# Mutations in a minibinder against a bacterial nucleoside 2-deoxyribosyltransferase

The target is a bacterial nucleoside 2-deoxyribosyltransferase.

Target sequence: MKIYIASSWKNQHGVEMLTALLRQNGHEVVSWVENNYGENHNHVTKAFPFEEWVNGSEAVQSFVFDTDGATKSDLVIYYAPSGKDACAELGAAWASNVPIIGLYAKGEDLGLMRKMVSNWYSRYTEILEAVEVIEANKAIKQIIPLPAYVGSESMRIDNNPIG

Starting binder sequence: GPKIRLNEKEVKKEVKKLVKIARKMRERGEGGAKERVMAIARKYDRETLAMMIRELLKILKANKNDPNAALDTLTVMKGILDVLAE

Modelled complex:
């Protein structure tokens, strides 16, 4: 599965560790951390006026990278606690019908817009489990039943609901 | 009671056994393969069951052109998902 992690820079190391664990399990992770430390990015080392900074090539590239990650992935993980930019990314994902799960932590301000998150978990191991369940459910739904009359019971696929 | 945890090698063995159970029951025309899988799967912890799902996804991909093998793999995967939903 292709996965985007919406969070803040204060969670950088936790996001990097979760990224590594998800990749170890065979998932593709779109990492805004890696994009910001890539060879084609200059680190932000000085303050600019907002209008110069936000229209600068590095800021525009990061904006496109992050919004593409949130809207074009198979799954978004909200890594709490986070701020306004991560919540805007959740809005973009939700409007694009990308499923969103959340890793809760103390200090998250649970406002109304957190309703965009379908399921909350308190432990990162629960996130790893949920990702496997989501991928399995997608795989089951993508299997098209064979033609209705093939004359063999071995060709029937049962469409029982999961859960 | 405490749930059983398997390592990666043990998970691969157990998944092969579960798929074989589903295959043999299908070949014999027996119903209830998912329920048999669920009865076995309930003894494992959630982490072990998630590892089994990951292994089953690999098996499903490897057998994309074998409808019978895909069906047996799906029967096992649905059973494990139902145990996780309990």
């Amino acid at each position: 599965m292709k996965i985007y992690i919406a969070s803040s820079w204060k969670n950088q190391h936790g996001v990097e560790m979760l990224t590594a664990l998800l990749r170890q399990n065979g998932h593709e992770v779109v990492s805004w951390v890696e994009n910001n430390y890539g060879e084609n990015h200059n680190h932000v080392t000085k303050a600019f006026p907002f209008e110069e900074w936000v229209n600068g090539s590095e800021a525009v590239q990061s904006f496109v990278f992050d919004t593409d990650g949130a809207t074009k992935s198979d799954l978004v993980i909200y890594y709490a606690p986070s701020g306004k930019d991560a919540c805007a990314e959740l809005g973009a994902a939700w409007a694009s019908n990308v499923p969103i799960i959340g890793l809760y932590a103390k200090g998250e301000d649970l406002g109304l817009m957190r309703k965009m998150v379908s399921n909350w978990y308190s432990r990162y191991t629960e996130i790893l489990e949920a990702v496997e369940v989501i991928e399995a459910n997608k795989a089951i739904k993508q299997i098209i039943p064979l033609p209705a009359y093939v004359g063999s019971e071995s060709m029937r696929i049962d469409n029982n609901p999961i859960g | 009671g405490p749930k059983i945890r398997l390592n990666e090698k043990e998970v691969k063995k157990e998944v092969k056994k579960l798929v074989k159970i589903a295959r043999k029951m299908r070949e014999r025309g027996e119903g209830g393969a998912k329920e048999r899988v669920m009865a076995i799967a309930r003894k494992y912890d959630r982490e072990t069951l998630a590892m089994m799902i990951r292994e089953l996804l690999k098996i499903l991909k490897a057998n994309k052109n074998d409808p019978n093998a895909a069906l047996d793999t799906l029967t096992v995967m649905k059973g494990i998902l139902d145990v996780l939903a309990e």

Every structure here is modeled, and every statement about binding is a prediction drawn from those models, not a measurement.

(1) L57V gives much higher predicted affinity than the starting design and becomes the reference. On binder helix 3, valine lies against target E135 and A136, as leucine did, but the binder shifts. Binder L60 gains contact with target A139, binder M77 reaches target I140, and binder K61 forms a salt bridge with target E135. Binder A50 and K78 lose contact with target E129 and I140, respectively. The shorter side chain may let the helices settle together more closely.

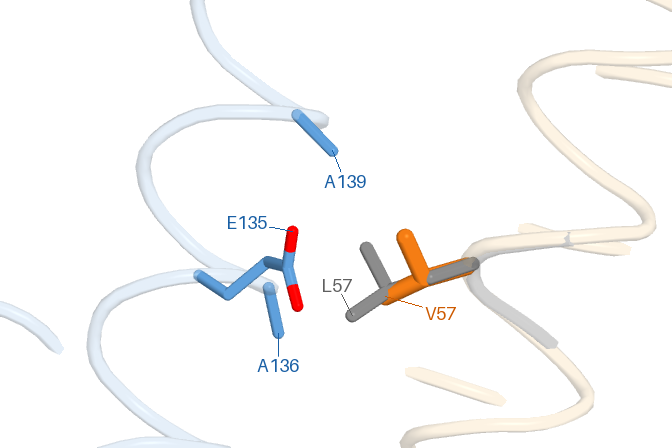
L57V beside target E135, A136 and A139, with the old side chain in gray, the new one in orange and target residues in blue. The close-ups each come from a single predicted structure, whose polar contacts are dashed; the description keeps to bonds found in a majority of the models.

(2) I53L with K78E raises predicted affinity, and both mutations are carried forward. Position 53, on binder helix 3, moves from target E132 to the nonpolar V133 and A136, which suit leucine. On helix 4, K78 had no stable partner, whereas E78 hydrogen bonds to target Y149. The pose shifts, bringing binder A50 against target E129 and E132 and binder V57 against target A139, while the K61 salt bridge breaks and binder L81 leaves target A136. Neither mutation can be credited alone.

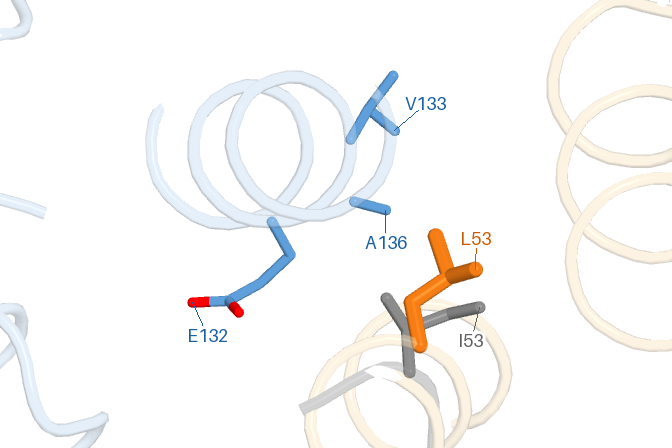
I53L with target E132, V133 and A136.

(3) Predicted affinity is lower with A85F. Alanine on binder helix 4 had no lasting contact, while phenylalanine reaches target V133 and R156, and binder K61 again pairs with target E135. These added contacts do not explain the decline.

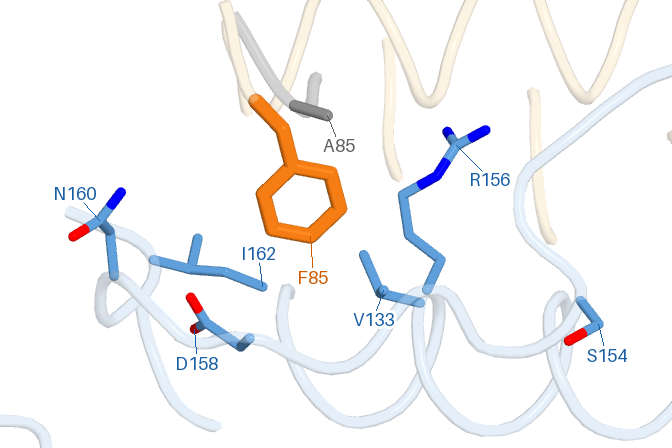
A85F among target residues including V133 and R156.

(4) Combining E78A and L81A makes predicted affinity much lower. In the reference, these helix 4 residues supply the hydrogen bond to target Y149 and nonpolar contact with target V133, respectively. The variant cannot be placed reliably on the target, so its contacts are unknown. Alanine is probably too short for either role, though the two effects cannot be separated.

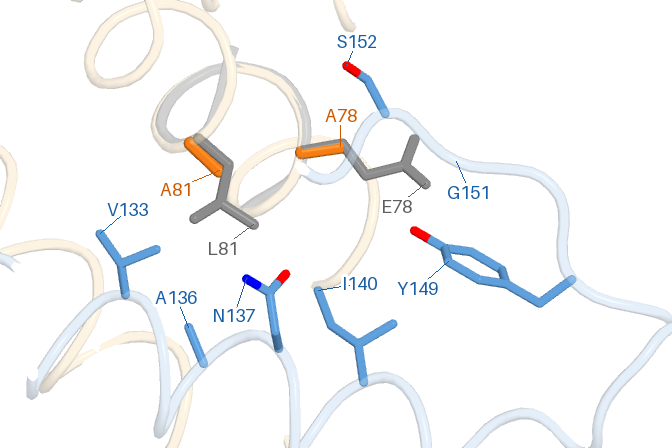
E78A and L81A laid onto the reference pose, near target V133, A136, I140 and Y149.

(5) The variant carrying L60H and K64R has much lower predicted affinity. Leucine on binder helix 3 rested against target A139 and I143, which histidine only grazes. Position 64, in a binder loop, makes marginal contact with target I143 as either lysine or arginine. The pose shifts, and binder L81 regains target A136. A polar ring fitting poorly on a nonpolar patch is a plausible cause, although K64R may contribute.

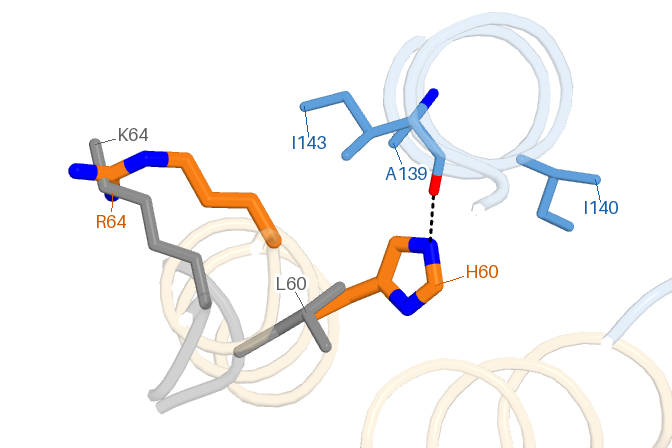
L60H and K64R with target A139, I140 and I143.

(6) L60R alone sharply lowers predicted affinity. Arginine keeps contact with target A139 and hydrogen bonds to its backbone, but lies against target I144 in place of I143. The binder again shifts, with its L81 meeting target A136. A long, charged side chain appears to be a poor substitute for leucine on this patch, even when it finds a hydrogen bond.

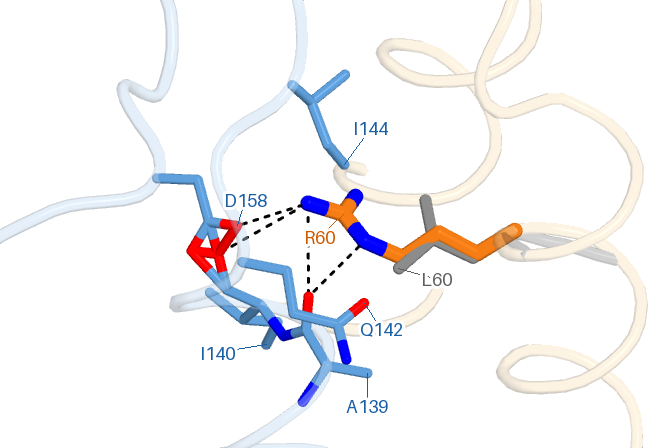
L60R near target A139, I140, Q142 and I144.

(7) D82S leaves predicted affinity essentially unchanged, and the reference stays. Neither aspartate nor serine at this helix 4 position holds a contact with the target, consistent with the charge mattering little here.

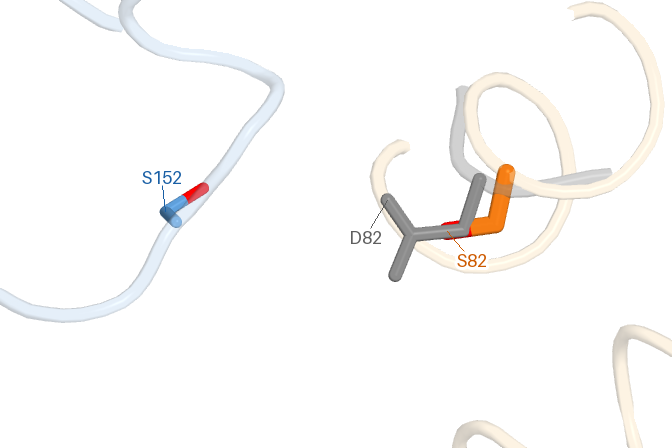
D82S with target S152.

(8) With L53M, predicted affinity is much lower. Leucine on binder helix 3 touched both target V133 and A136, whereas methionine retains only A136. The pose shifts, and binder R54 loses its hydrogen bond to target N25. Both side chains are nonpolar, so shape is the likelier explanation: branched leucine may fit where the longer, more flexible methionine does not.

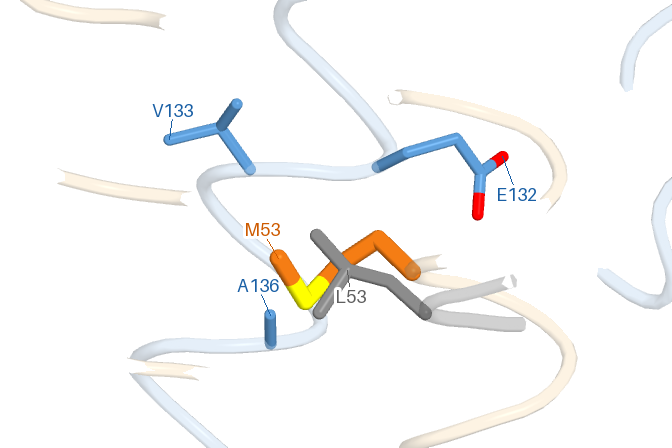
L53M beside target E132, V133 and A136.

(9) R54N together with A85D lowers predicted affinity. Arginine on binder helix 3 lay against target N25 and E132, hydrogen bonding to the first and forming a salt bridge with the second. Asparagine hydrogen bonds to E132 and the N25 backbone, but offers no complementary charge. Position 85 on helix 4 has no steady partner before or after. The lost salt bridge may be responsible, though an effect of the added aspartate cannot be excluded.

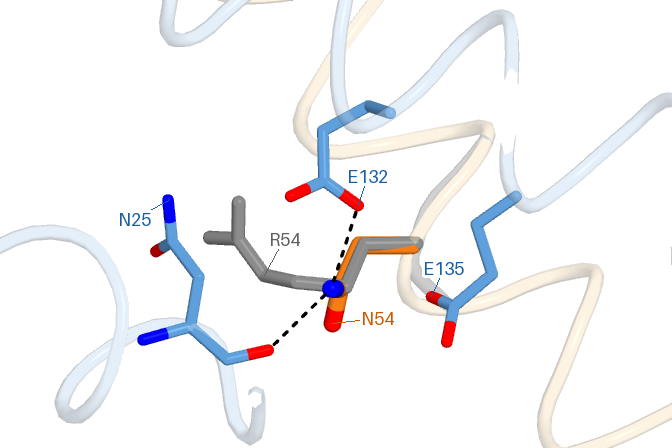
R54N with target N25, E132 and E135.

(10) M77I and G79L, both on binder helix 4, yield lower predicted affinity. Methionine spanned target A136 and I140, while isoleucine reaches only I140. Binder position 79 makes no stable contact as glycine or leucine. The shorter reach of isoleucine could account for the result, but the variant does not isolate it.

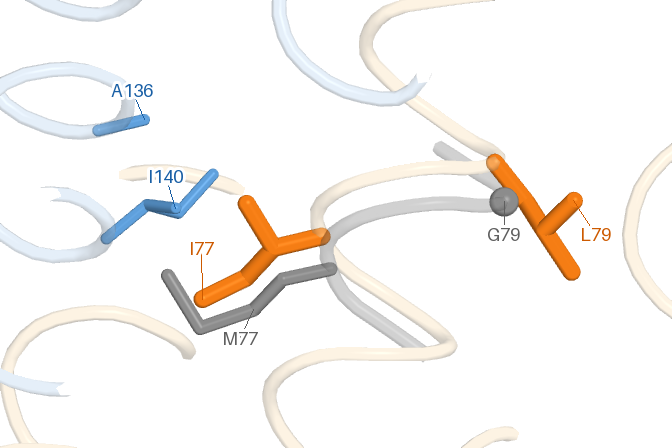
M77I and G79L with target A136 and I140.

(11) Pairing R46N with R54H on binder helix 3 lowers predicted affinity. N46 only brushes target E129, where arginine formed a salt bridge. H54 stays against target N25 and E132 and hydrogen bonds to E132, but loses the salt bridge and the hydrogen bond to N25. The shifted pose restores the pairing of binder K61 with target E135, yet puts binder E47 near the like-charged target E129. Together, these changes suggest a poorer charge match to this acidic stretch.

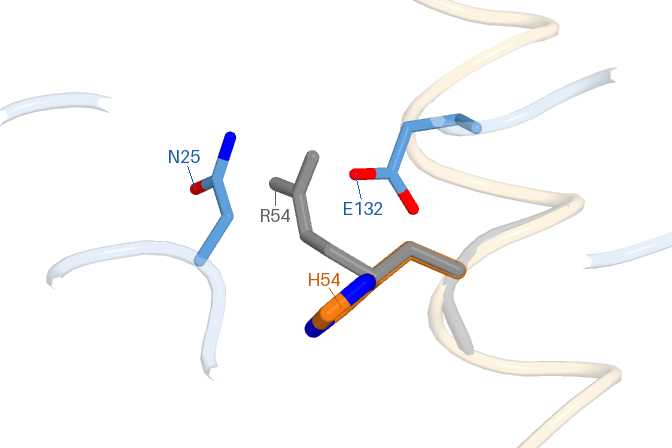
R54H beside target N25 and E132.

(12) L53F plus E86M gives much lower predicted affinity. On binder helix 3, phenylalanine keeps target V133 but trades A136 for E129 and E132, and the binder adopts a different pose. Position 86, at the binder's C terminus, has no lasting contact in either form. The ring may be too bulky for the space leucine occupies, although its effect is not tested alone.

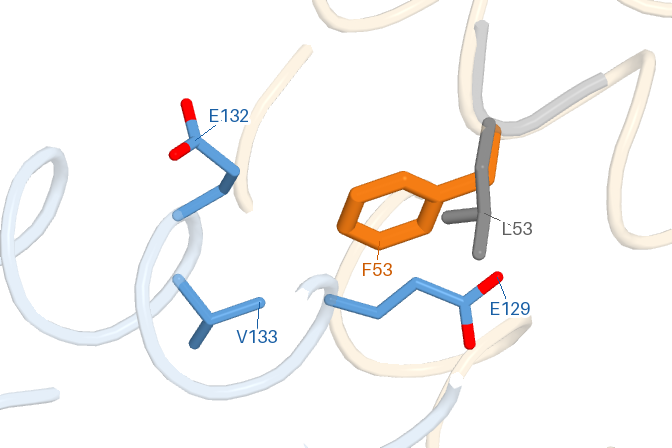
L53F with target E129, E132 and V133.

(13) For L74A with E78F, predicted affinity is higher, and this variant becomes the reference. On binder helix 4, F78 gives up the hydrogen bond to target Y149 and covers target I140, formerly the partner of binder L74. The smaller A74 meets target I144. As the pose shifts, binder L60 gains target I140 and binder K64 settles against target I143, while binder A50 leaves target E129 and binder R54 loses its hydrogen bond to target N25. Redistributing bulk along the helix may improve the fit to these isoleucines, but the gain belongs to the pair.

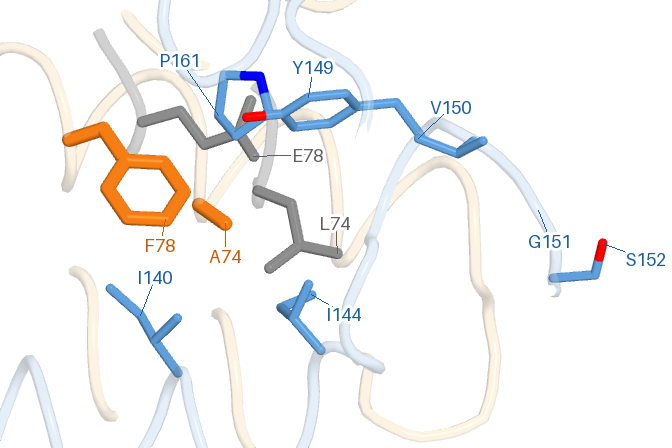
L74A and E78F among target residues including I140, I144 and Y149.

(14) L60Y has much lower predicted affinity than the new reference. Tyrosine on binder helix 3 touches target A139, I140 and I143, just as leucine did, but the binder shifts and its A74 loses target I144. The contacts alone hardly explain so large a drop. As with histidine and arginine, a larger, more polar side chain may sit poorly here.

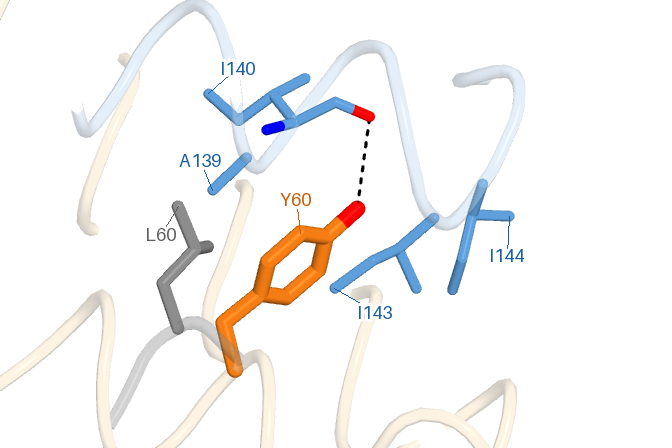
L60Y with target A139, I140, I143 and I144.

(15) Predicted affinity is about the same with A50N and T75V, and neither is retained. Position 50 on binder helix 3 exchanges target E132 for E129, while position 75 on helix 4 remains without a stable partner. The pose shifts and binder L53 loses target V133, which suggests that losing this contact does not by itself explain the L53M result.

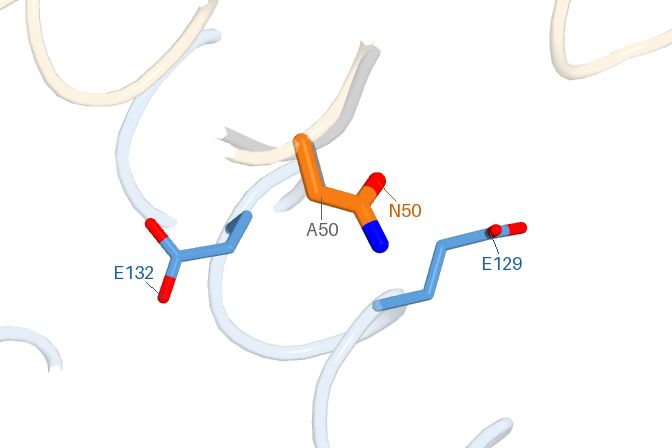
A50N beside target E129 and E132.

The best design overall is variant 13, which differs from the start by I53L, L57V, L74A and K78F. Its predicted affinity is much higher than that of the starting design, and its interface is modeled with confidence.

Final binder sequence: GPKIRLNEKEVKKEVKKLVKIARKMRERGEGGAKERVMAIARKYDRETLAMMLRELVKILKANKNDPNAALDTATVMFGILDVLAE

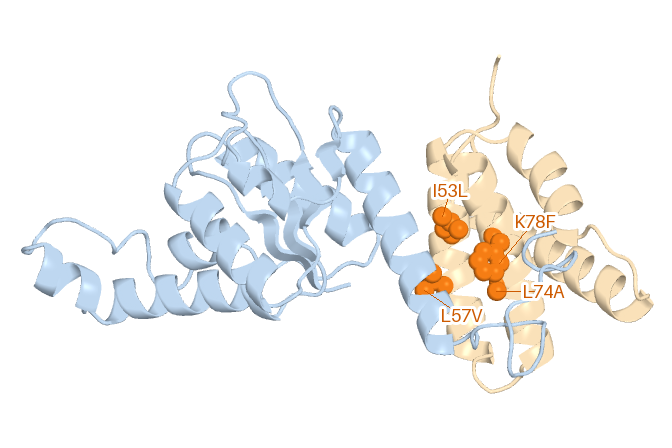
The final complex, with the target in pale blue, the binder in pale orange and side chains that differ from the start as orange spheres.

The predictions favor a binder whose helices 3 and 4 follow a target helix that is acidic around E129 and E132 and offers a nonpolar face from V133 to I143. At the acidic end, they favor arginine at binder positions 46 and 54, forming salt bridges with target E129 and E132. Along the nonpolar face, they favor compact aliphatic side chains on helix 3: leucine at 53 against target V133 and A136, valine at 57 against target A136 and A139 and the adjacent E135, and leucine at 60 against target A139, I140 and I143.

On binder helix 4, the preferred arrangement has methionine at 77 spanning target A136 and I140, leucine at 81 against target V133, and alanine at 74 paired with phenylalanine at 78 to meet target I144 and I140. Support for these positions, for the arginines and for leucine over isoleucine at 53 comes from paired mutations.

The predictions weigh most clearly against larger or more polar residues at binder position 60, methionine or phenylalanine at 53, and trimming 78 and 81 to alanine together. The changes tried at 50, 75 and 82 make little difference, and phenylalanine at 85 lowers predicted affinity despite adding contacts. Against this target, matching shape and charge appears to matter more than reaching additional residues.